# Designing a minibinder against cell division protein ZapA

Bacterial ZapA, the target: MQQLVTIELFGQTFTFTSESEAIGAKDVVDFLVREVTKVEKQLKNQSAHISKLVILLLAALNIVNEHMELKKNHSILLENISSRSEDLLQLLDNRVKSNPSKMMQVEIS

Starting binder: DSITISAILAALMRLFSSDDMDRFEKALVLALILILRLFMEEEDEEEDDEEDEEEKERLLEAAIRRFASMMSPDHRREFERLLS

Folding the sequences together gives this model.
């Protein structure tokens, strides 16, 4: 069973397959399209034609900058994101769940 | 030289399916996927009037480096493993 993620940018439709559910993908797509549109509008004031690749690269850089600003403004959140990555690693490698499930091949009866 | 781009693309598509990423990280991964797809298709209007393909490669590398700086060390290691 596959999920198709569809993105409409530059008058084109881009698709790729994903195992994840479409639920989170739509929010991500909408967010990306919004950021790209912002860049297009800003550059449209200055130039008649601009490379799609450059627009995407600028939008990606804007997303990075926004994310890093949020991390800086949320120093506790930065620790939570690092702890979240650590939590995910600990959940996967959880002392009880990941270790016991791999080492606890002791029968369960 | 461009074969590694396909590997990067495959790895990015796997990362996008991860439940570990927040909205910003997934949007960045998605943007990188699209950038790589456009770079591989070479469809910038069938005219390489981008003045300089070196500039495109530099911008792509800059975007990837920025993305890597957002990754946790463990996600970066996993990404590099997927590329091997």
């Amino acid at each position: 069973m596959q999920q198709l993620v569809t993105i409409e940018l530059f008058g084109q439709t881009f698709t790729f397959t994903s195992e994840s559910e479409a639920i989170g993908a739509k929010d991500v797509v909408d967010f990306l399209v919004r950021e790209v549109t912002k860049v297009e509008k800003q550059l449209k004031n200055q130039s008649a034609h601009i490379s799609k690749l450059v627009i995407l690269l600028l939008a990606a850089l804007n997303i990075v900058n926004e994310h890093m600003e949020l991390k800086k403004n949320h120093s506790i959140l930065l620790e939570n994101i690092s702890s979240r990555s650590e939590d995910l690693l600990q959940l996967l490698d959880n002392r009880v769940k990941s270790n016991p499930s791999k080492m606890m091949q002791v029968e369960i009866s | 030289d461009s074969i590694t781009i396909s590997a990067i693309l495959a790895a990015l598509m796997r990362l996008f399916s991860s439940d570990d990423m927040d909205r910003f990280e997934k949007a960045l991964v998605l943007a990188l996927i699209l950038i790589l797809r456009l770079f591989m298709e070479e469809e910038d209007e069938e005219e390489d009037d981008e003045e300089d393909e070196e500039e495109k490669e530099r911008l792509l590398e800059a975007a990837i480096r920025r993305f890597a700086s957002m990754m946790s060390p463990d996600h970066r290691r996993e990404f590099e493993r997927l590329l091997s």

Nothing here has been measured: all structures and effects on binding are a model's predictions.

## Binder positions facing ZapA's Phe16 and Phe31

Q: What happens with the binder swaps Ser17 to Lys, Ala27 to Met, Ala31 to Phe and Met70 to Ile?

A: The design underperforms in silico, so the starting binder remains the reference, the best design so far and the basis for the next. No reliable complex emerges. Both alanines sit in helix 2, against ZapA's Phe31 and Leu32, where larger side chains may not fit, though any of the swaps could be responsible.

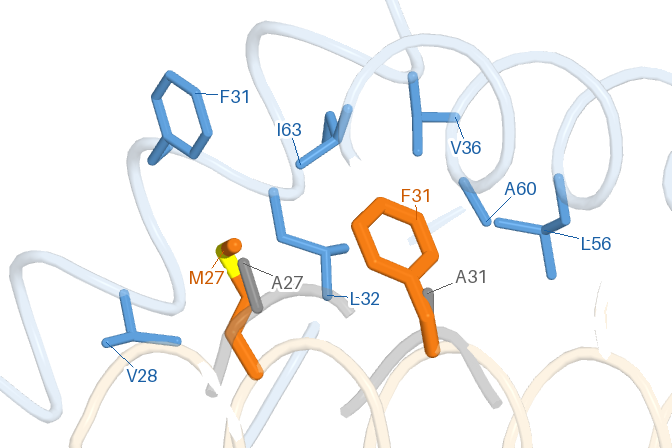
Ala31 to Phe and Ala27 to Met, with old side chains gray, new ones orange, and target residues, including Phe31 and Leu32, blue. In every panel, a dashed line is a polar contact in that particular model; the description keeps to bonds found in a majority of the models.

Q: How does the binder fare with Met13 to Ile and Arg23 to Ile?

A: The pair is predicted to improve binding, and this design becomes the reference. Position 13, in helix 1, still rests on ZapA's Phe16. In helix 2, Arg23 lies against ZapA's Phe31 but near its positively charged Arg34; Ile23 keeps Phe31 and adds the target's Asp27 and Val28. Less repulsion and broader packing plausibly explain the gain, although neither swap is tested alone.

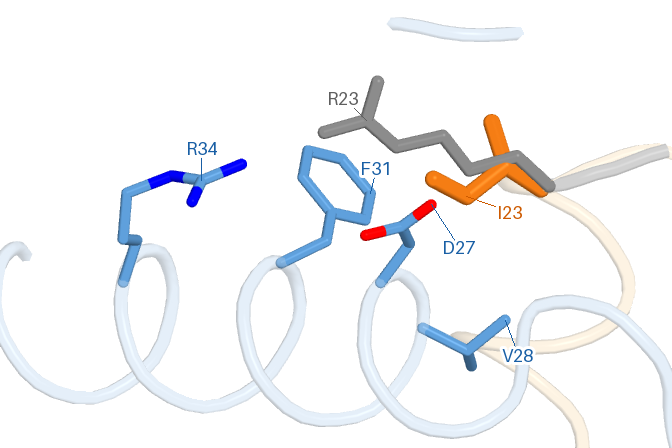
Arg23 to Ile beside ZapA's Asp27, Val28, Phe31 and Arg34.

Q: What about Arg14 to Tyr, Leu28 to Trp, Leu30 to Lys and Ile33 to Leu?

A: Together they are computed to be highly unfavorable and are dropped. The binder's placement becomes uncertain. In the reference, Leu30 nestles among ZapA's Ile7, Phe16, Val29 and Leu32, a greasy site unlikely to suit a charge. Tyrosine also cannot replace Arg14's salt bridge to ZapA's Glu19.

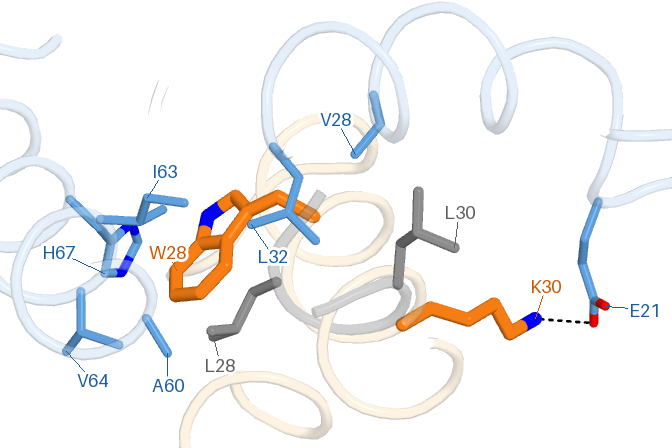
Leu28 to Trp and Leu30 to Lys near ZapA's Val28, Leu32, Ala60 and Val64.

Q: What follows from Ile13 to Trp, Ala27 to Glu, Leu28 to Met and Leu30 to Ile?

A: This design underperforms the reference by a wide margin in silico. Without a dependable structure, the cause is open. Glu27 may force a charge against ZapA's Phe31, or Trp13 may crowd the target's Phe16.

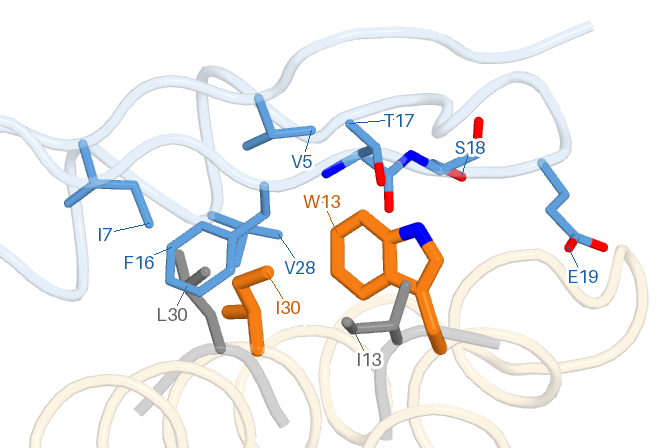
Leu30 to Ile and Ile13 to Trp around ZapA's Ile7, Phe16 and Val28.

## Helix 2 between ZapA's strands and helices

Q: What is the effect of Ser17 to Asp with Leu34 to Val?

A: The pair is predicted to be harmless but no better, so the reference stands. Asp17 preserves serine's hydrogen bond to ZapA's Ser18 and adds bonds to its Ser20 and Glu19 backbone. The shorter Val34 stays on the target's Phe14 and trades Ile7 for Leu56. The added bonds may bring little because water competes for them at this loop.

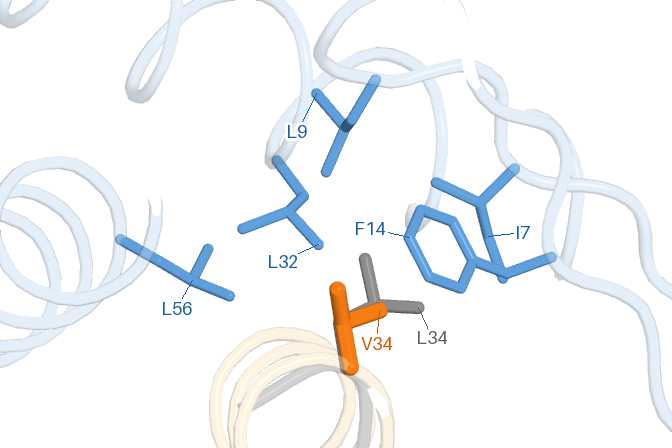
Leu34 to Val among ZapA's Ile7, Phe14 and Leu56.

Q: How do Leu30 to Met and Leu38 to Ile compare with the reference?

A: They are computed to be about neutral and are not kept. Flexible, nonpolar Met30 retains leucine's partners and also reaches ZapA's Val28. Ile38 holds the target's Phe14 but exchanges Lys52 and Leu56 for Leu53. One hydrophobic arrangement seems to replace another of similar worth.

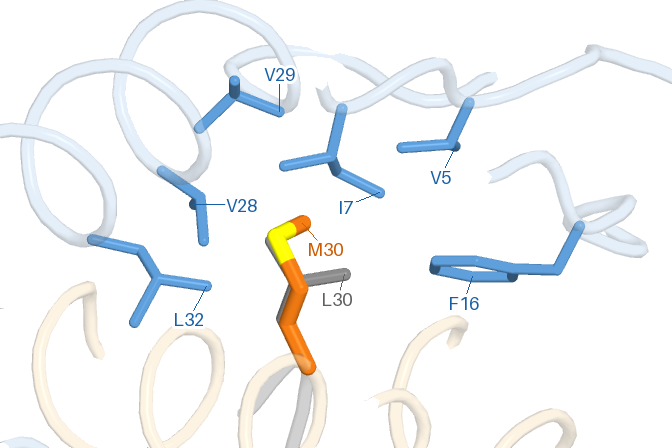
Leu30 to Met among ZapA's Ile7, Phe16, Val28, Val29 and Leu32.

Q: What comes of Asp19 to Lys, Phe24 to Gln, Ala27 to Phe and Ile35 to His?

A: The set is predicted to impair binding severely and is discarded. The model settles on no clear complex. In the reference, Phe24 spans ZapA's Phe31, Ile63, Glu66, His67 and Leu70, while Ile35 meets its Leu53, Leu56 and Leu57. These particular replacements may cover those surfaces poorly, and Phe27 may be too large.

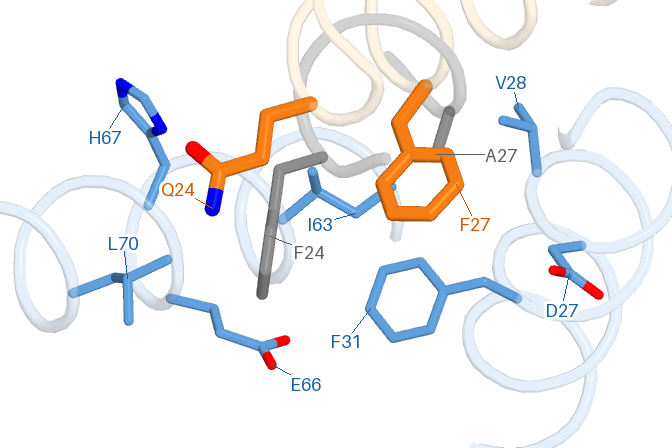
Phe24 to Gln and Ala27 to Phe near ZapA's Phe31, Ile63 and His67.

Q: And Leu30 to Glu with Leu59 to Gly?

A: These swaps are predicted to be very harmful, leaving the reference in place. No trustworthy structure results. Glu30 would bury a charge in the hydrophobic site, as Lys30 would. Glycine removes the side chain that touches ZapA's Leu57 and may also loosen the binder's helix 3.

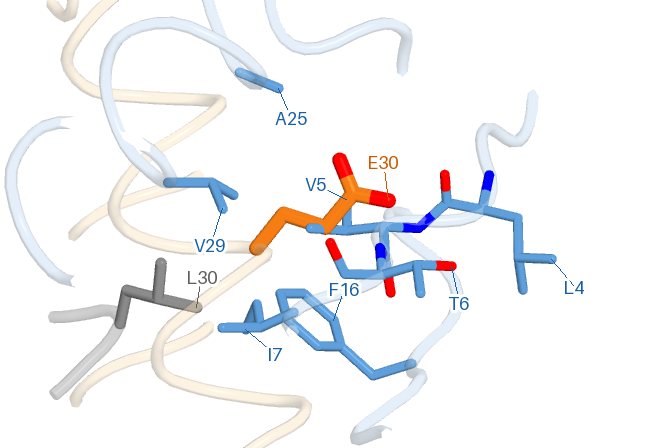
Leu30 to Glu, overlaid on the reference's pose, near ZapA's Ile7, Phe16 and Val29.

Q: What do Arg14 to Leu and Arg37 to Tyr do?

A: They are computed to be strongly unfavorable and are set aside. The new contacts cannot be read with confidence. Arg14 pairs with ZapA's Glu19 and Arg37 hydrogen-bonds to the backbone of its Thr15, so losing one or both polar links may matter.

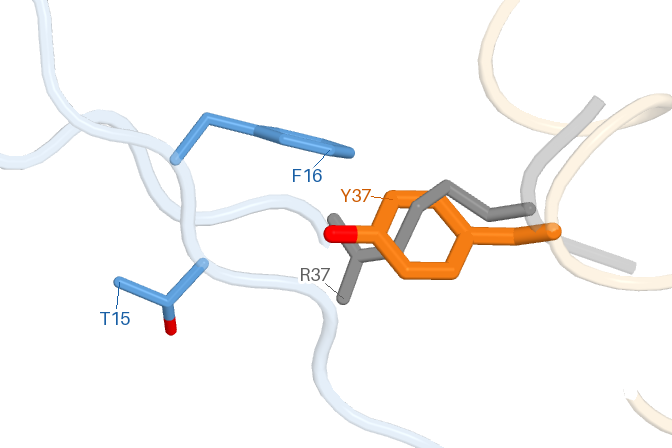
Arg37 to Tyr beside ZapA's Thr15 and Phe16.

Q: What if Leu30 to Met comes with Leu34 to Ile?

A: The design performs about like the reference in silico and does not replace it. Met30 again adds ZapA's Val28, and Ile34 adds the target's Leu56 while keeping Ile7 and Phe14. The binder's helix 1, however, loses some packing on ZapA's Val5, Phe16 and Ala22, which may offset those gains.

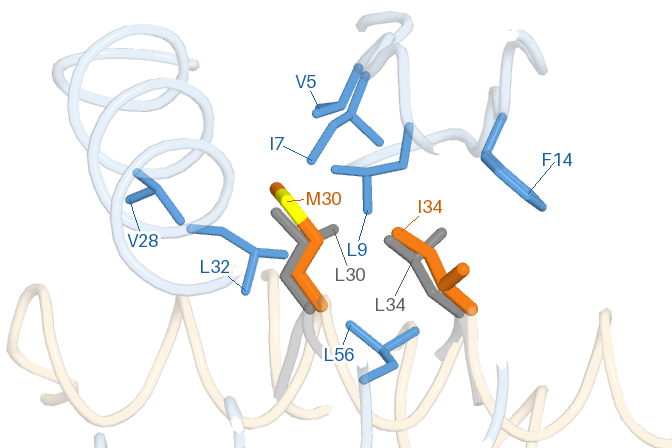
Leu30 to Met and Leu34 to Ile among ZapA's Ile7, Phe14, Val28 and Leu56.

Q: How about Ala31 to Thr, Ile33 to Pro, Leu34 to Val and Ile35 to Gln?

A: This combination is predicted to impair binding greatly and is dropped. Its bound position is unresolved. Val34 is tolerated in an earlier design, so suspicion falls elsewhere: proline can break helix 2 where it meets ZapA's Phe16, and Gln35 would put a polar amide among target leucines.

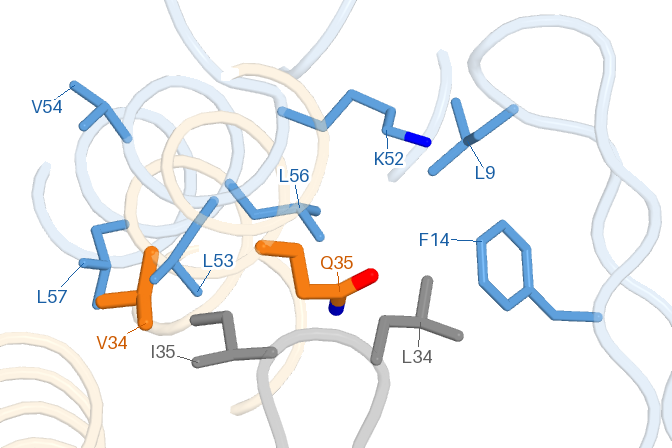
Ile35 to Gln and Leu34 to Val, overlaid on the reference's pose, near ZapA's Phe14, Leu53, Leu56 and Leu57.

Q: Where do Ser17 to Ala and Leu38 to Arg leave the binder?

A: The swaps are predicted to be harmless, with no gain to carry forward. Ala17 gives up the hydrogen bond to ZapA's Ser18, suggesting that it is dispensable. Arg38 leaves the target's Phe14 and Leu56 and lies against its Lys52 despite their like charges. The contacts do not explain why this costs so little.

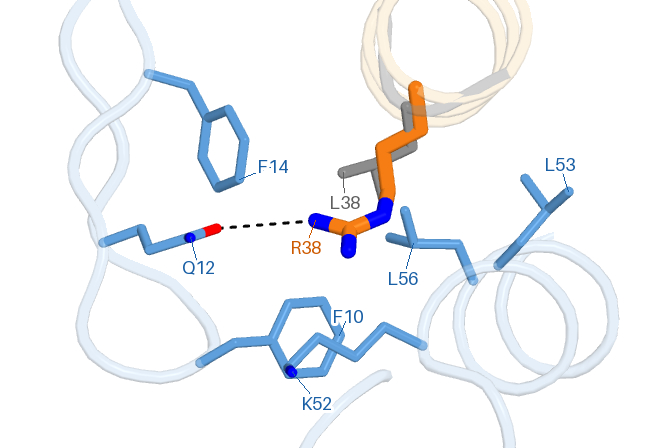
Leu38 to Arg near ZapA's Phe14, Lys52 and Leu56.

Q: What results from Ile13 to Met, Ala27 to Ser, Ala31 to Phe and Leu38 to Phe?

A: In silico, the design underperforms heavily, and the reference holds. No convincing complex forms. Met13 merely restores the starting residue, so likelier causes are a ring at 31 crowding ZapA's Leu32, another at 38 crowding its Phe14, or a hydroxyl at 27 facing its Phe31.

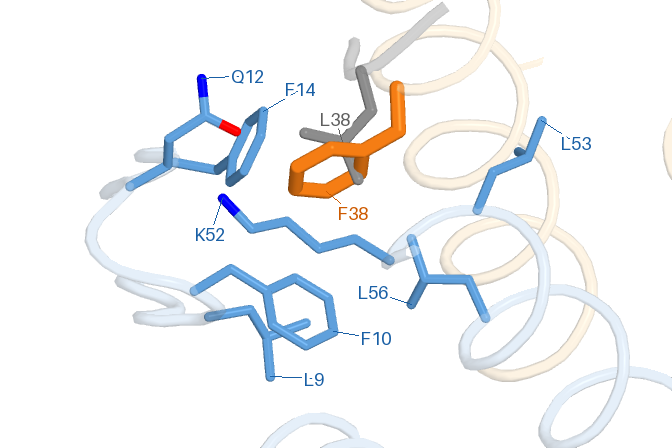
Leu38 to Phe among ZapA's Phe14, Lys52, Leu53 and Leu56.

## Around ZapA's His67 helix and Glu19 loop

Q: What happens with Ile13 to Phe, Arg14 to Gln, Phe24 to Ala and Ile35 to Pro?

A: The set is computed to be very unfavorable and is not kept. The model cannot place the binder securely. Ala24 would strip away the ring lying between ZapA's Phe31 and His67, Gln14 would forfeit the salt bridge to its Glu19, and Pro35 may distort helix 2.

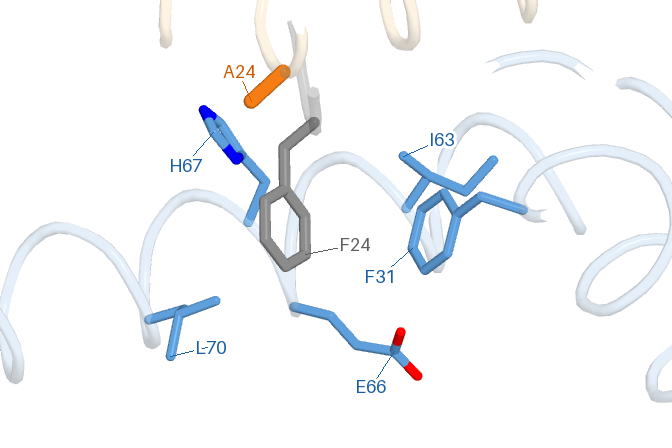
Phe24 to Ala beside ZapA's Phe31, Ile63, Glu66, His67 and Leu70.

Q: How does Leu28 to Ile fare alongside Ala31 to Tyr?

A: The pair is predicted to be highly harmful and is discarded. The binding geometry is uncertain. Every design that enlarges Ala31 underperforms, hinting at little room beside ZapA's Leu32, but none changes it alone. Here, isoleucine's branching could also disturb the fit against the target's Ala60 and Val64.

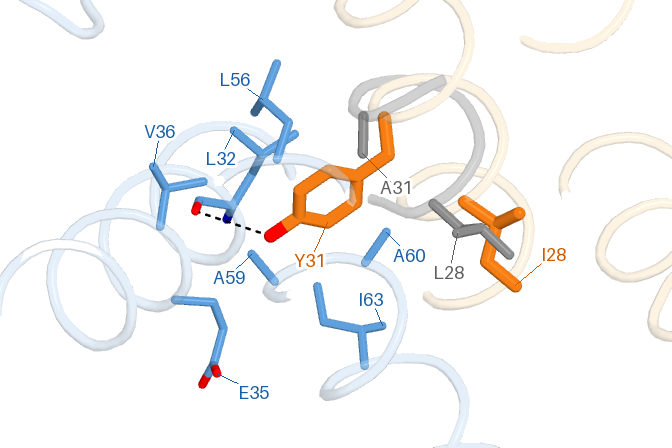
Ala31 to Tyr and Leu28 to Ile near ZapA's Leu32, Ala60 and Ile63.

Q: What about Leu30 to Trp with Met70 to Asn?

A: These swaps are predicted to impair binding, so the reference stays. Trp30 keeps ZapA's Ile7 and Phe16 and gains Val5, but loses Val29 and Leu32. The binder's Ile13 and Phe16 both come off the target's Phe16, as though the large ring displaces helix 1. In helix 3, Asn70 forms hydrogen bonds to ZapA's His67 and Lys71 but gives up methionine's contact with its Val64.

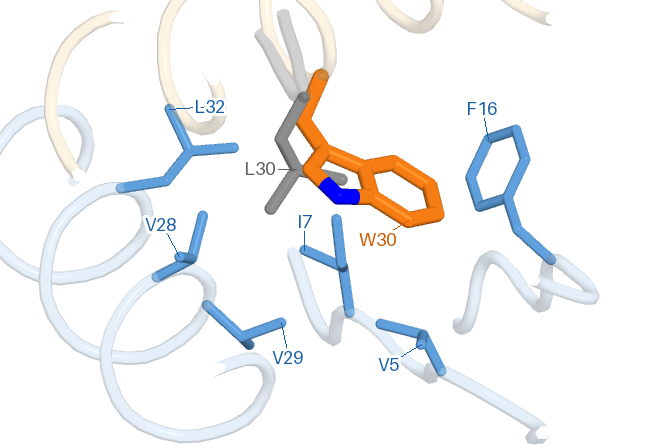
Leu30 to Trp among ZapA's Val5, Ile7, Phe16, Val29 and Leu32.

Q: What is the effect of Ser17 to Asp, Ala27 to Leu, Phe39 to Tyr and Leu59 to Ala?

A: The combination is computed to be unfavorable and is left behind. It yields no reliable structure. Since Asp17 is tolerated earlier, more plausible causes include Leu27 crowding ZapA's Phe31 and Ala59 falling short of its Leu57. The binder's Phe39 only grazes the target's Leu53 in the reference.

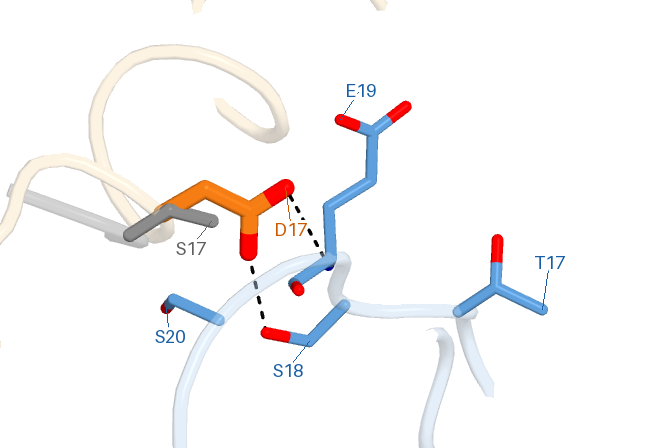
Ser17 to Asp beside ZapA's Thr17, Ser18, Glu19 and Ser20.

## The two ends of helix 2

Q: What follows from Phe24 to His, Leu34 to Val, Arg37 to Gln and Asp52 to Glu?

A: This design outperforms the reference in silico and takes its place. His24 keeps phenylalanine's partners, and its more polar ring may suit ZapA's Glu66 and His67. Val34 again trades the target's Ile7 for Leu56, while Gln37 preserves the bond to ZapA's Thr15 backbone. Position 52 makes no lasting contact before or after. Such similar contacts do not reveal which swap matters.

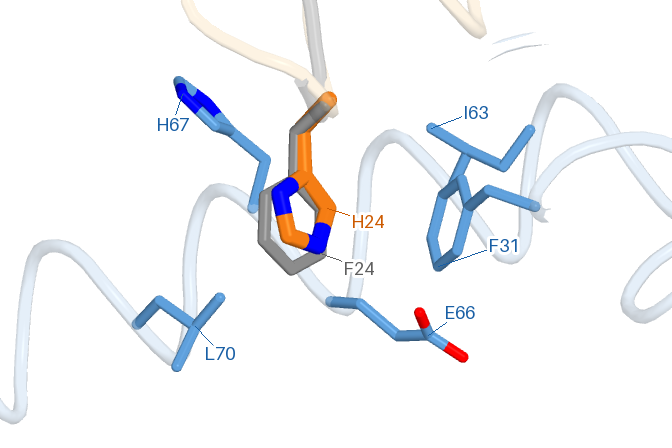
Phe24 to His beside ZapA's Phe31, Ile63, Glu66, His67 and Leu70.

Q: What comes of Ile35 to Met, Leu38 to Glu, Glu41 to Arg and Phe67 to Leu?

A: The set is predicted to be very helpful and is carried forward. Glu38 lets go of ZapA's Leu56 but stays against its Phe14, Lys52 and Leu53 and hydrogen-bonds to its Gln12; the negative charge may complement that lysine. Arg41 only brushes the same Gln12, losing Glu41's bond to it. Met35 keeps the target's Leu56 and Leu57 but leaves Leu53. In helix 3, Leu67 reaches ZapA's Leu61, whereas Phe67 has no steady partner. No single swap can be given the credit.

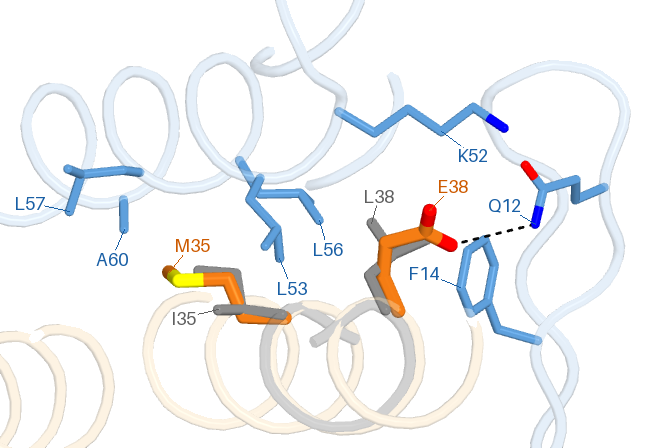
Leu38 to Glu and Ile35 to Met near ZapA's Gln12, Phe14, Lys52, Leu56 and Leu57.

## The whole interface

This last design is the best overall and far outperforms the starting binder in silico, with a confidently predicted interface. It carries Met13 to Ile, Arg23 to Ile, Phe24 to His, Leu34 to Val, Ile35 to Met, Arg37 to Gln, Leu38 to Glu, Glu41 to Arg, Asp52 to Glu and Phe67 to Leu.

Final binder: DSITISAILAALIRLFSSDDMDIHEKALVLALIVMLQEFMREEDEEEDDEEEEEEKERLLEAAIRRLASMMSPDHRREFERLLS

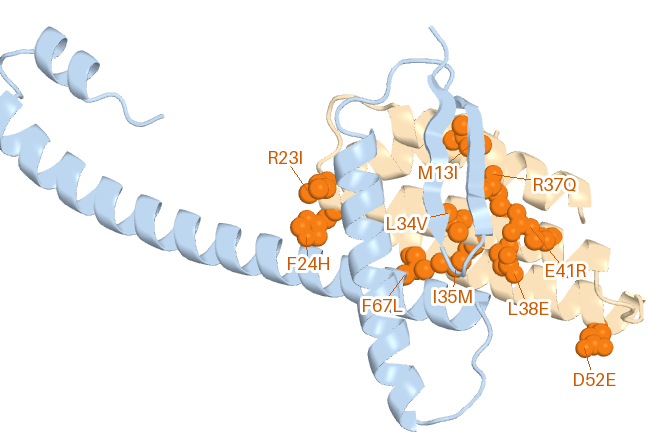
The final complex, with ZapA pale blue, the binder pale orange, and side chains that differ from the start as orange spheres.

The predictions favor a binder whose helix 2 presents a closely fitted hydrophobic face to ZapA. That means Leu or Met at 30, an aliphatic side chain at 34, and Ile or Met at 35 against the target's leucines, with small alanines at 27 and 31. Nonpolar residues on the flanking helices support it: Ile13 and Phe16 on ZapA's Phe16, and Leu67 and Met70 on its Leu61 and Val64.

Around that core, the favored designs match the target's local chemistry. They put uncharged Ile23 near ZapA's Arg34, a ring at 24 against its Phe31 (His24 also hydrogen-bonds to its Glu66 in the final model), Arg14 opposite its Glu19, a hydrogen-bond donor at 37 for its Thr15 backbone, and Glu38 beside its Gln12 and Lys52.

Because the swaps come in groups, each preference is an inference. With that caution, the predictions favor avoiding a charge or tryptophan at binder position 30, larger residues at 27 and 31, a trimmed side chain at 59, and proline within helix 2.